Substitutions in a minibinder against D,D-heptose 1,7-bisphosphate phosphatase

The target, bacterial D,D-heptose 1,7-bisphosphate phosphatase: MKAVVVTNQSGVARGYFTEEFVRTVHACIQKTLIEKGAFIDAFYYCPHHQTEGIGVYLQYCTCRKPEAGMLIRASAEMDIDLARSYTVGDMLKDIQAAGKIRAKGVLVKTGYGVNTIEKELLPESAGIIRPHYIAEDILDAVKWIMEDRLRV

The starting binder, a 92-residue minibinder: MTLDEIVEEAEERFGDDDAEVLGHDDDVAVIKLPEDAARRFVREVFDIDVDVENTGEPVFVRDPKNGGALNNAFKLEKDPEEGTVSIQPMKI

This is the structural model for those sequences.
Amino acid sequence: MKAVVVTNQSGVARGYFTEEFVRTVHACIQKTLIEKGAFIDAFYYCPHHQTEGIGVYLQYCTCRKPEAGMLIRASAEMDIDLARSYTVGDMLKDIQAAGKIRAKGVLVKTGYGVNTIEKELLPESAGIIRPHYIAEDILDAVKWIMEDRLRV
Amino acid sequence: MTLDEIVEEAEERFGDDDAEVLGHDDDVAVIKLPEDAARRFVREVFDIDVDVENTGEPVFVRDPKNGGALNNAFKLEKDPEEGTVSIQPMKI
């Protein structure tokens, strides 16, 4: 099982920080994980914004979540079966991105998760995609994923 | 912490007189404060004692609800002419 980070980083488009800074953040995360005997297989980020951007970063792209372009790219580059994959996130856009590639979406209550539940999931709205599981945190999400994989 | 919560903490503690939100999206925020206020904000909100003179390196925030796991990062950028610091939290 591969672990992949996919993140929107419109701060690049807005000129607040560079792609190099984002890569430095990801390198620091990886270093910390390696010191604990773990690692992330790849990091992907979207540096674009549709309306608030400088130069090449001002664009309609296929990678900014809820678009699935980062997931599709990860699949192509690492030979990942997206239909057997899970997306873990705290916002509806993370669940929407999973749905576009027929992966299972898991919502965590940490971060934005409670806000996502209250504003987008509790209202009975037709047509919104719902998570396959709502986890207390990332550990609970991983435990559920490991069990769900065995049910097939 | 969400970026919305970070912005709300800045506005609550310093109001419109000292705190200026330069940018806010669902994946980035930029808050400008006088240097002393920025130090207090980072210490009080993130429980981190940083040297605001050391720019360019990310500062990581732990999430106590997730066993102290990393949850957010931020960049600090000092404007020596204005005597202000921009705090640029980003979702990781």

The site on the target has a polar region, including Asn8, Gln9, Ser10 and the basic Arg14, Arg64 and Lys93, which faces binder Asp25, Asp26 and Asp27. It also has a hydrophobic stretch, running from target Tyr16 and Phe17 along the helix that carries Phe21, Thr24, Val25, Cys28 and Ile29. Target Tyr112 meets the binder's N-terminus.

All structures and binding effects here come from computer models, not measurements. Each design is built on and compared with the reference, the best design so far, which is initially the starting binder.

1. Once Gln88Ala is made, the predicted interaction with the target stays about as in the reference. Gln88, in a binder loop, lies against target Tyr16, whereas alanine keeps no lasting contact. The glutamine's packing therefore seems dispensable. The substitution is not kept.

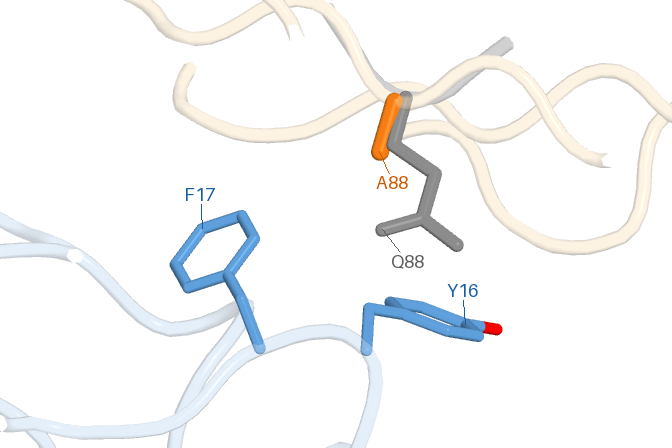
Gln88Ala near target Tyr16 and Phe17, with the old side chain gray, the new one orange and target residues blue. Each close-up shows one of several predicted models, with close polar atoms joined by dashes; the text counts only contacts that most of the models share.

2. All told, the Asp26Glu plus Asp27Phe variant is predicted to bind more weakly. In this binder loop, Asp26 forms salt bridges with target Arg64 and Lys93, while Asp27 pairs with Arg64 and hydrogen-bonds to Ser10 and the Gln9 and Ser10 backbone. Glu26 makes only a backbone hydrogen bond to target Tyr112, and Phe27 rests on target Met91 and Lys93. Losing the polar network probably hurts, though the two substitutions cannot be separated.

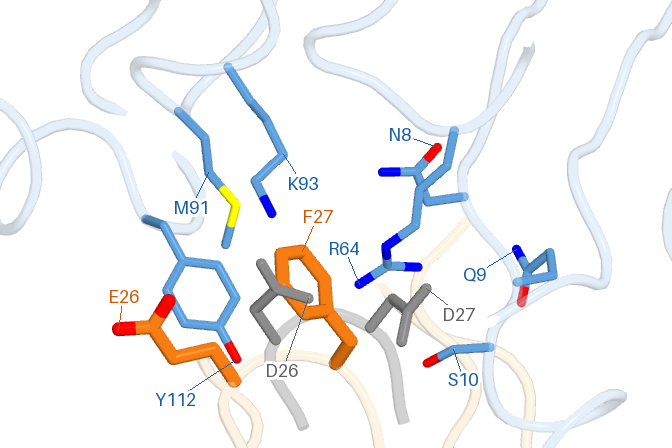
Asp26Glu and Asp27Phe with target Ser10, Arg64, Met91, Lys93 and Tyr112.

3. Against the target, the Asp26Trp variant performs worse than the reference in the prediction. Tryptophan lies against target Met91 and Tyr112 but gives up the salt bridges, and binder Asp25 also loses its pairing with target Arg64. A likely reading is that extra packing alone does not repay the lost polar contacts.

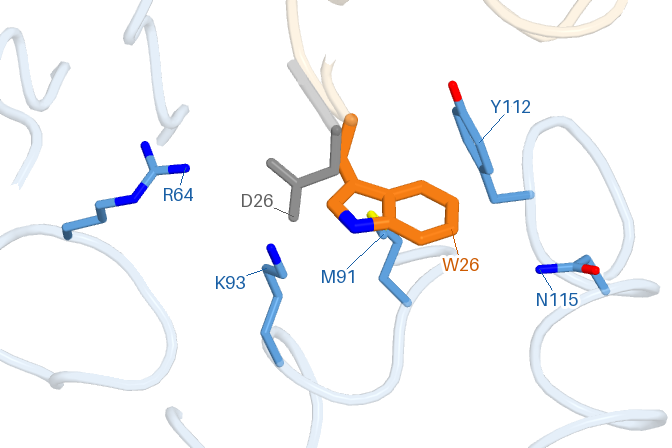
Asp26Trp with target Arg64, Met91, Lys93 and Tyr112.

4. Summary for Val30Ala plus Gln88Ala: a predicted improvement. Position 30, on the binder's second strand, still touches target Tyr16 as alanine, and position 88 shifts from Tyr16 to target Phe17. Binder Lys75 also reaches Phe17, and binder Ala73 meets target Val25. Smaller side chains may let the binder settle closer to the aromatic rings. Since Gln88Ala alone is neutral, Val30Ala seems necessary for the gain, either by itself or in combination. This design becomes the reference.

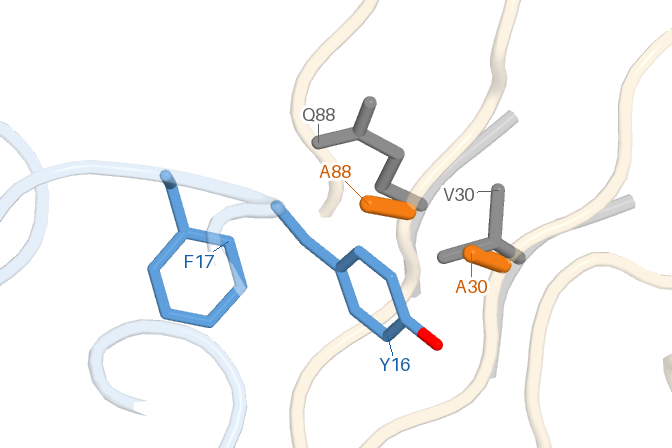
Val30Ala and Gln88Ala beside target Tyr16 and Phe17.

5. Once Val28Gln is made, the modelled interaction is undermined. Val28, also on the second strand, nestles against target Gly11, Tyr16 and Phe17. Glutamine keeps these contacts, reaches target Arg14 and hydrogen-bonds to the Gly11 backbone. However, binder Asp25 loses its packing on Arg14 and its bonds to target His49 and Arg64, so the longer side chain may be crowding its neighbor.

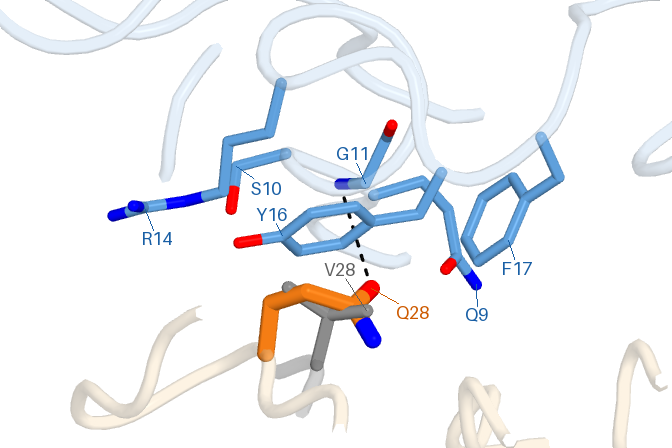
Val28Gln with target Gly11, Arg14, Tyr16 and Phe17.

6. All told, the Asp25Glu plus Ala30Ser variant is expected to bind more weakly. Glu25, on the first strand, retains the aspartate's bonds to target Arg14, His49 and Arg64, and Ser30 still touches target Tyr16. The losses come elsewhere, as packing lapses between binder Asp27 and target Ser10, binder Val28 and target Phe17, and binder Phe60 and target Ile29. The longer acid or the added hydroxyl could be shifting the fit.

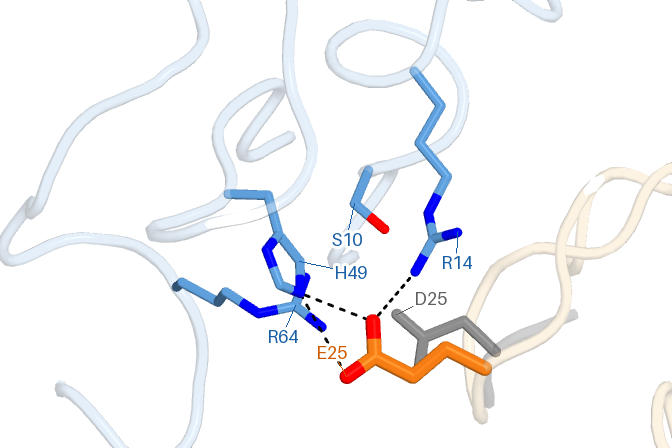
Asp25Glu with target Ser10, Arg14, His49 and Arg64.

7. Against the target, the Gly15Ala variant is predicted to perform better than the reference. Neither residue in this binder loop holds a contact with the target, and the only contact change is a lost backbone hydrogen bond from binder Leu22 to target Tyr16. The contacts do not explain the gain, although alanine may stiffen the loop. Ala15 joins the reference.

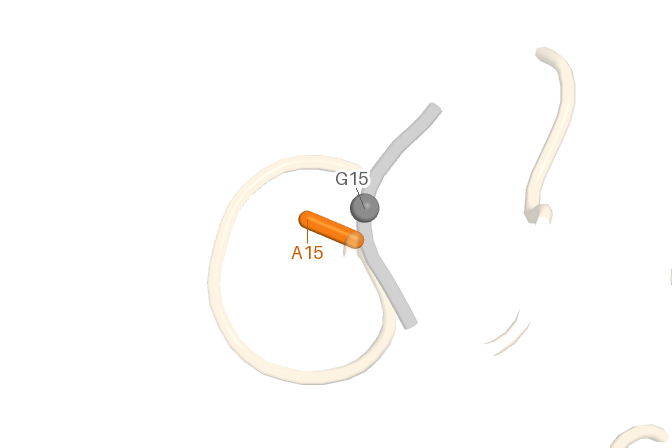
Gly15Ala, with no target residue close enough to draw.

8. Summary for Pro80Glu: a neutral change in predicted binding. This loop position is off the interface with either side chain, so the new charge presumably has no target partner. Pro80 stays.

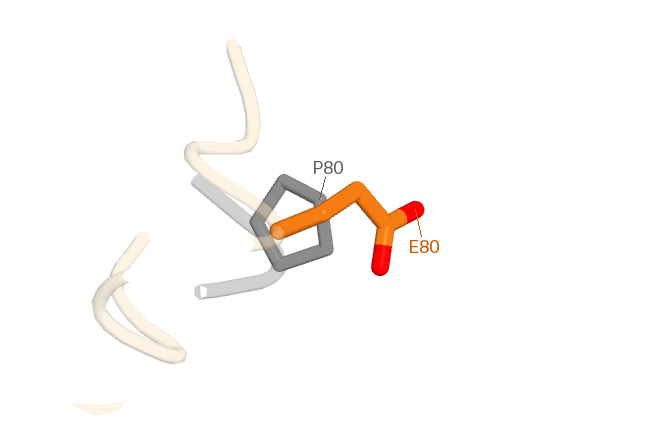
Pro80Glu, with no target residue within drawing range.

9. Once Glu53Asp is made, the computed interaction is essentially preserved. The acid becomes shorter but keeps its charge, in a loop that makes no persistent target contact at this position. Binder Lys91 picks up a contact with target Met91, to no apparent benefit. The reference is unchanged.

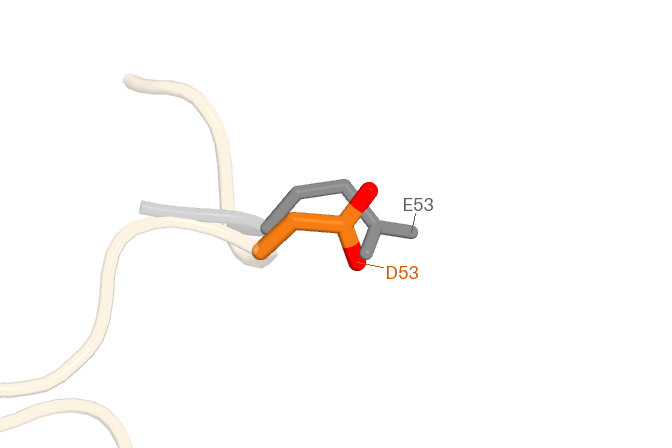
Glu53Asp, with no target residue near enough to show.

10. All told, the Asp27Pro plus Phe60Ile variant is predicted to bind far more weakly. No reliable bound arrangement emerges, so new contacts cannot be described. Proline removes the carboxylate that engages target Ser10 and Arg64, and it constrains the backbone. Isoleucine replaces the third-strand ring that covers target Val25, Cys28 and Ile29. Both regions of the interface are altered at once, and either could be responsible.

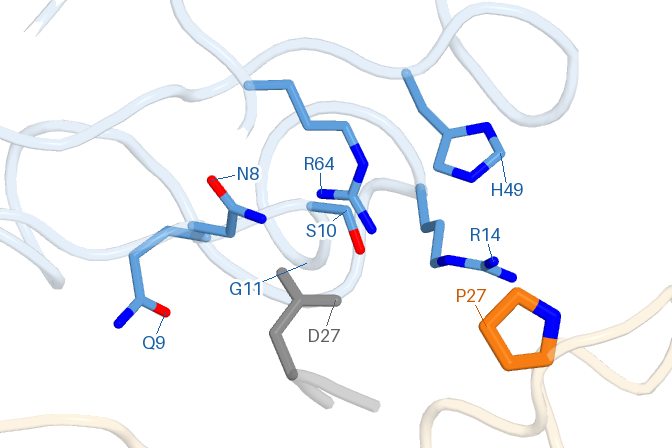
Asp27Pro laid onto the earlier design's pose, with target Asn8, Gln9, Ser10 and Arg64.

11. Against the target, the Pro58Gln variant performs worse than the reference in the model. Pro58, in a binder loop, sits on Phe21, Thr24 and Val25 of the target helix. Glutamine only grazes Phe21, and binder Phe60 loses target Cys28 and Ile29. The compact, nonpolar proline ring probably suits this surface better than a flexible amide.

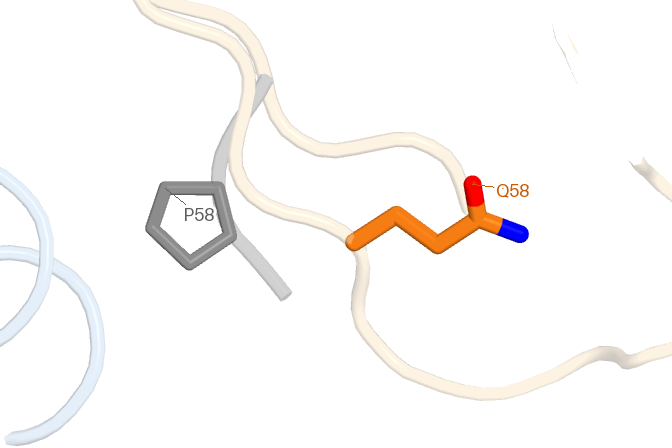
Pro58Gln, with the old binder laid onto the new pose and no target residue close enough to draw.

12. Summary for Phe74Asp plus Lys75Glu: a large predicted setback. Phe74, on the fourth strand, only brushes target Phe21, while Lys75 in the following loop lies against target Phe17 and Phe21. Neither acid maintains a target contact. Carboxylates are poor partners for aromatic faces, and replacing Phe74 might also disturb the binder's fold, but the two effects are not separated.

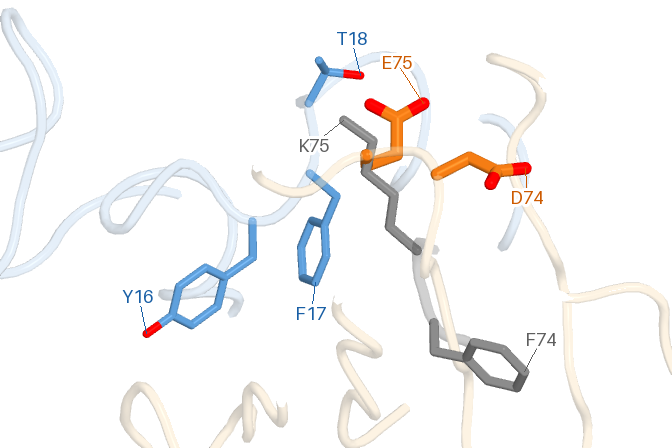
Phe74Asp and Lys75Glu near target Tyr16, Phe17 and Thr18, with the old binder laid onto the new pose.

13. Once Asp4Arg and Asp27Glu are made, the predicted interaction is severely undermined. In the first helix, Arg4 keeps the backbone hydrogen bond to target Tyr112 but loses the packing against it. Glu27 bonds to target Asn8, Ser10, Arg64 and Lys93, yet drops the hydrogen bonds to the Gln9 and Ser10 backbone. Binder Asp25 also loses contacts with target Arg14, His49 and Arg64. The longer acid may distort this network, though the charge reversal at position 4 could contribute.

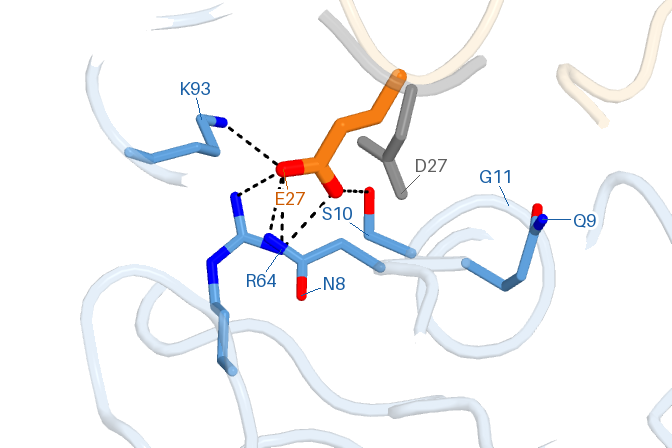
Asp27Glu with target Asn8, Gln9, Ser10, Arg64 and Lys93.

14. All told, the Asp26Tyr variant is expected to bind about as well as the reference. The salt bridge to target Lys93 goes, but tyrosine packs against target Met91, Lys93 and Tyr112, hydrogen-bonds to target Asn8 and makes a backbone hydrogen bond with Tyr112. These polar contacts, absent with tryptophan in design 3, may offset the lost charge. Asp26 stays.

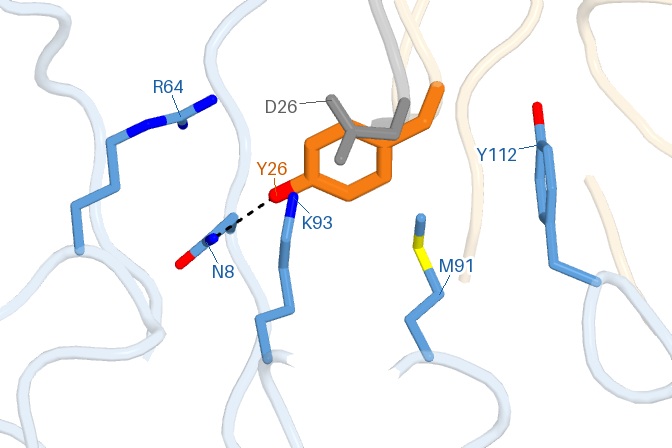
Asp26Tyr with target Asn8, Met91, Lys93 and Tyr112.

15. Against the target, the Phe60Leu variant is predicted to perform on par with the reference. Leucine loses target Val25 but still covers Cys28 and Ile29, and binder Leu70 gains a contact with Ile29. An aromatic ring thus seems optional here, although this does not show that the β-branched isoleucine of design 10 would fit. Phe60 stays.

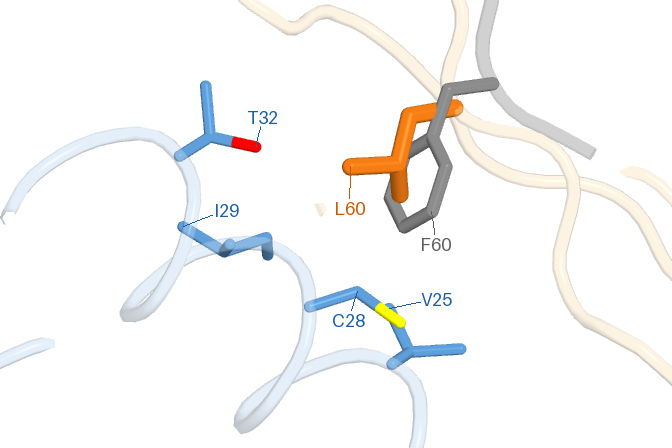
Phe60Leu with target Val25, Cys28, Ile29 and Thr32.

16. Summary for Pro58Ser: a setback in predicted binding. Serine touches target Phe21 but loses the proline's contacts with target Thr24 and Val25. A small polar residue and a longer one have now both fallen short, which suggests that proline's nonpolar surface, its rigidity or both matter here.

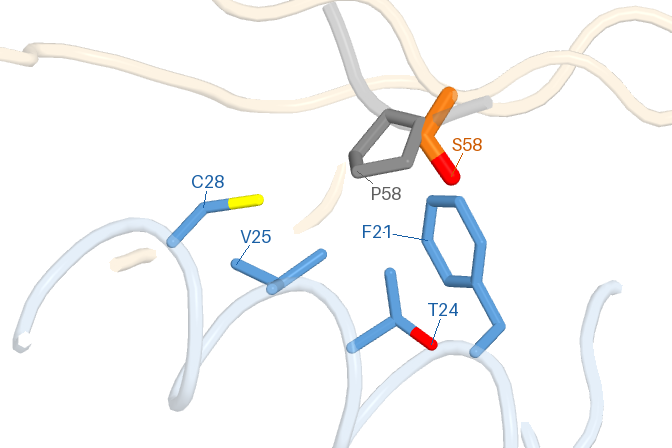
Pro58Ser with target Phe21, Thr24, Val25 and Cys28.

17. Once Asn72His is made, the predicted interaction is strengthened. Asn72, on the fourth strand, has no lasting target contact, whereas histidine hydrogen-bonds to target Tyr112. Binder Asp4 lets go of Tyr112, binder Asp25 trades its hydrogen bond to target His49 for one to Ser10, and binder Met90 reaches target Gln9. The imidazole's greater reach plausibly drives the gain. His72 is kept.

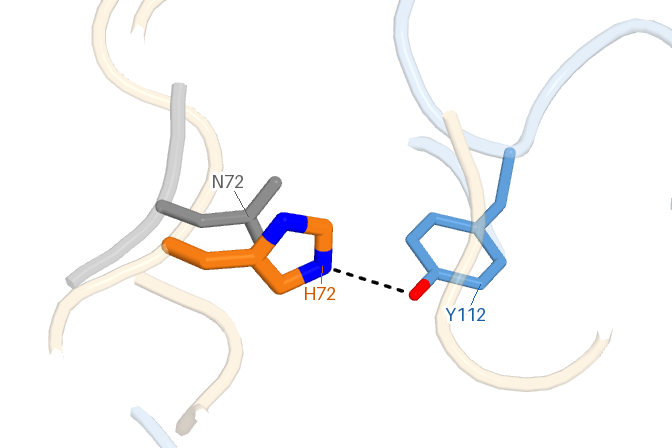
Asn72His with target Tyr112.

Design 17 is the best overall, carrying Gly15Ala, Val30Ala, Asn72His and Gln88Ala. Its modelled interface is confident, and its predicted binding is far better than that of the starting binder.

The final binder: MTLDEIVEEAEERFADDDAEVLGHDDDVAAIKLPEDAARRFVREVFDIDVDVENTGEPVFVRDPKNGGALNHAFKLEKDPEEGTVSIAPMKI

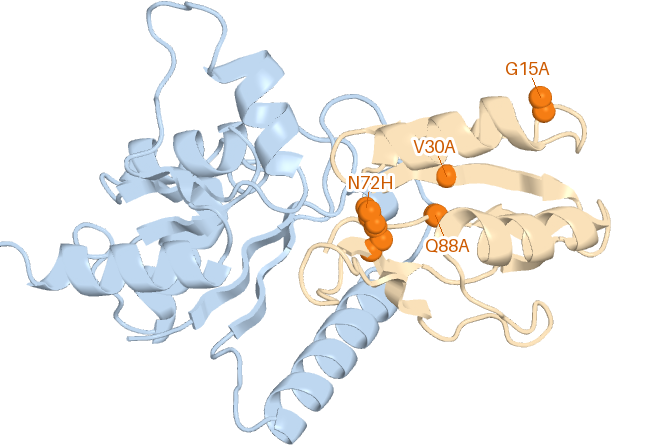
The final complex, with the target pale blue, the binder pale orange and side chains that differ from the start as orange spheres.

In the target's polar region, the predictions favor short acids: binder Asp25 facing target Arg14 and Ser10, and binder Asp27 facing target Ser10 and Arg64. Every design that replaces either fares worse, though each also carries a second substitution. Binder position 26 accepts aspartate or tyrosine, both of which make polar contacts, while tryptophan is disfavored.

Around target Tyr16 and Phe17, the predictions favor compact nonpolar side chains, with binder Val28 and the paired alanines at 30 and 88. Along the target helix they favor binder Pro58 and either phenylalanine or leucine at 60, with Lys75 and Met90 also packing against target Phe21. Histidine at binder position 72 supplies a hydrogen bond to target Tyr112, and Ala15 is favored without touching the target. The changes to avoid, by these predictions, are glutamine at 28, glutamine or serine at 58, and a pair of acids at 74 and 75.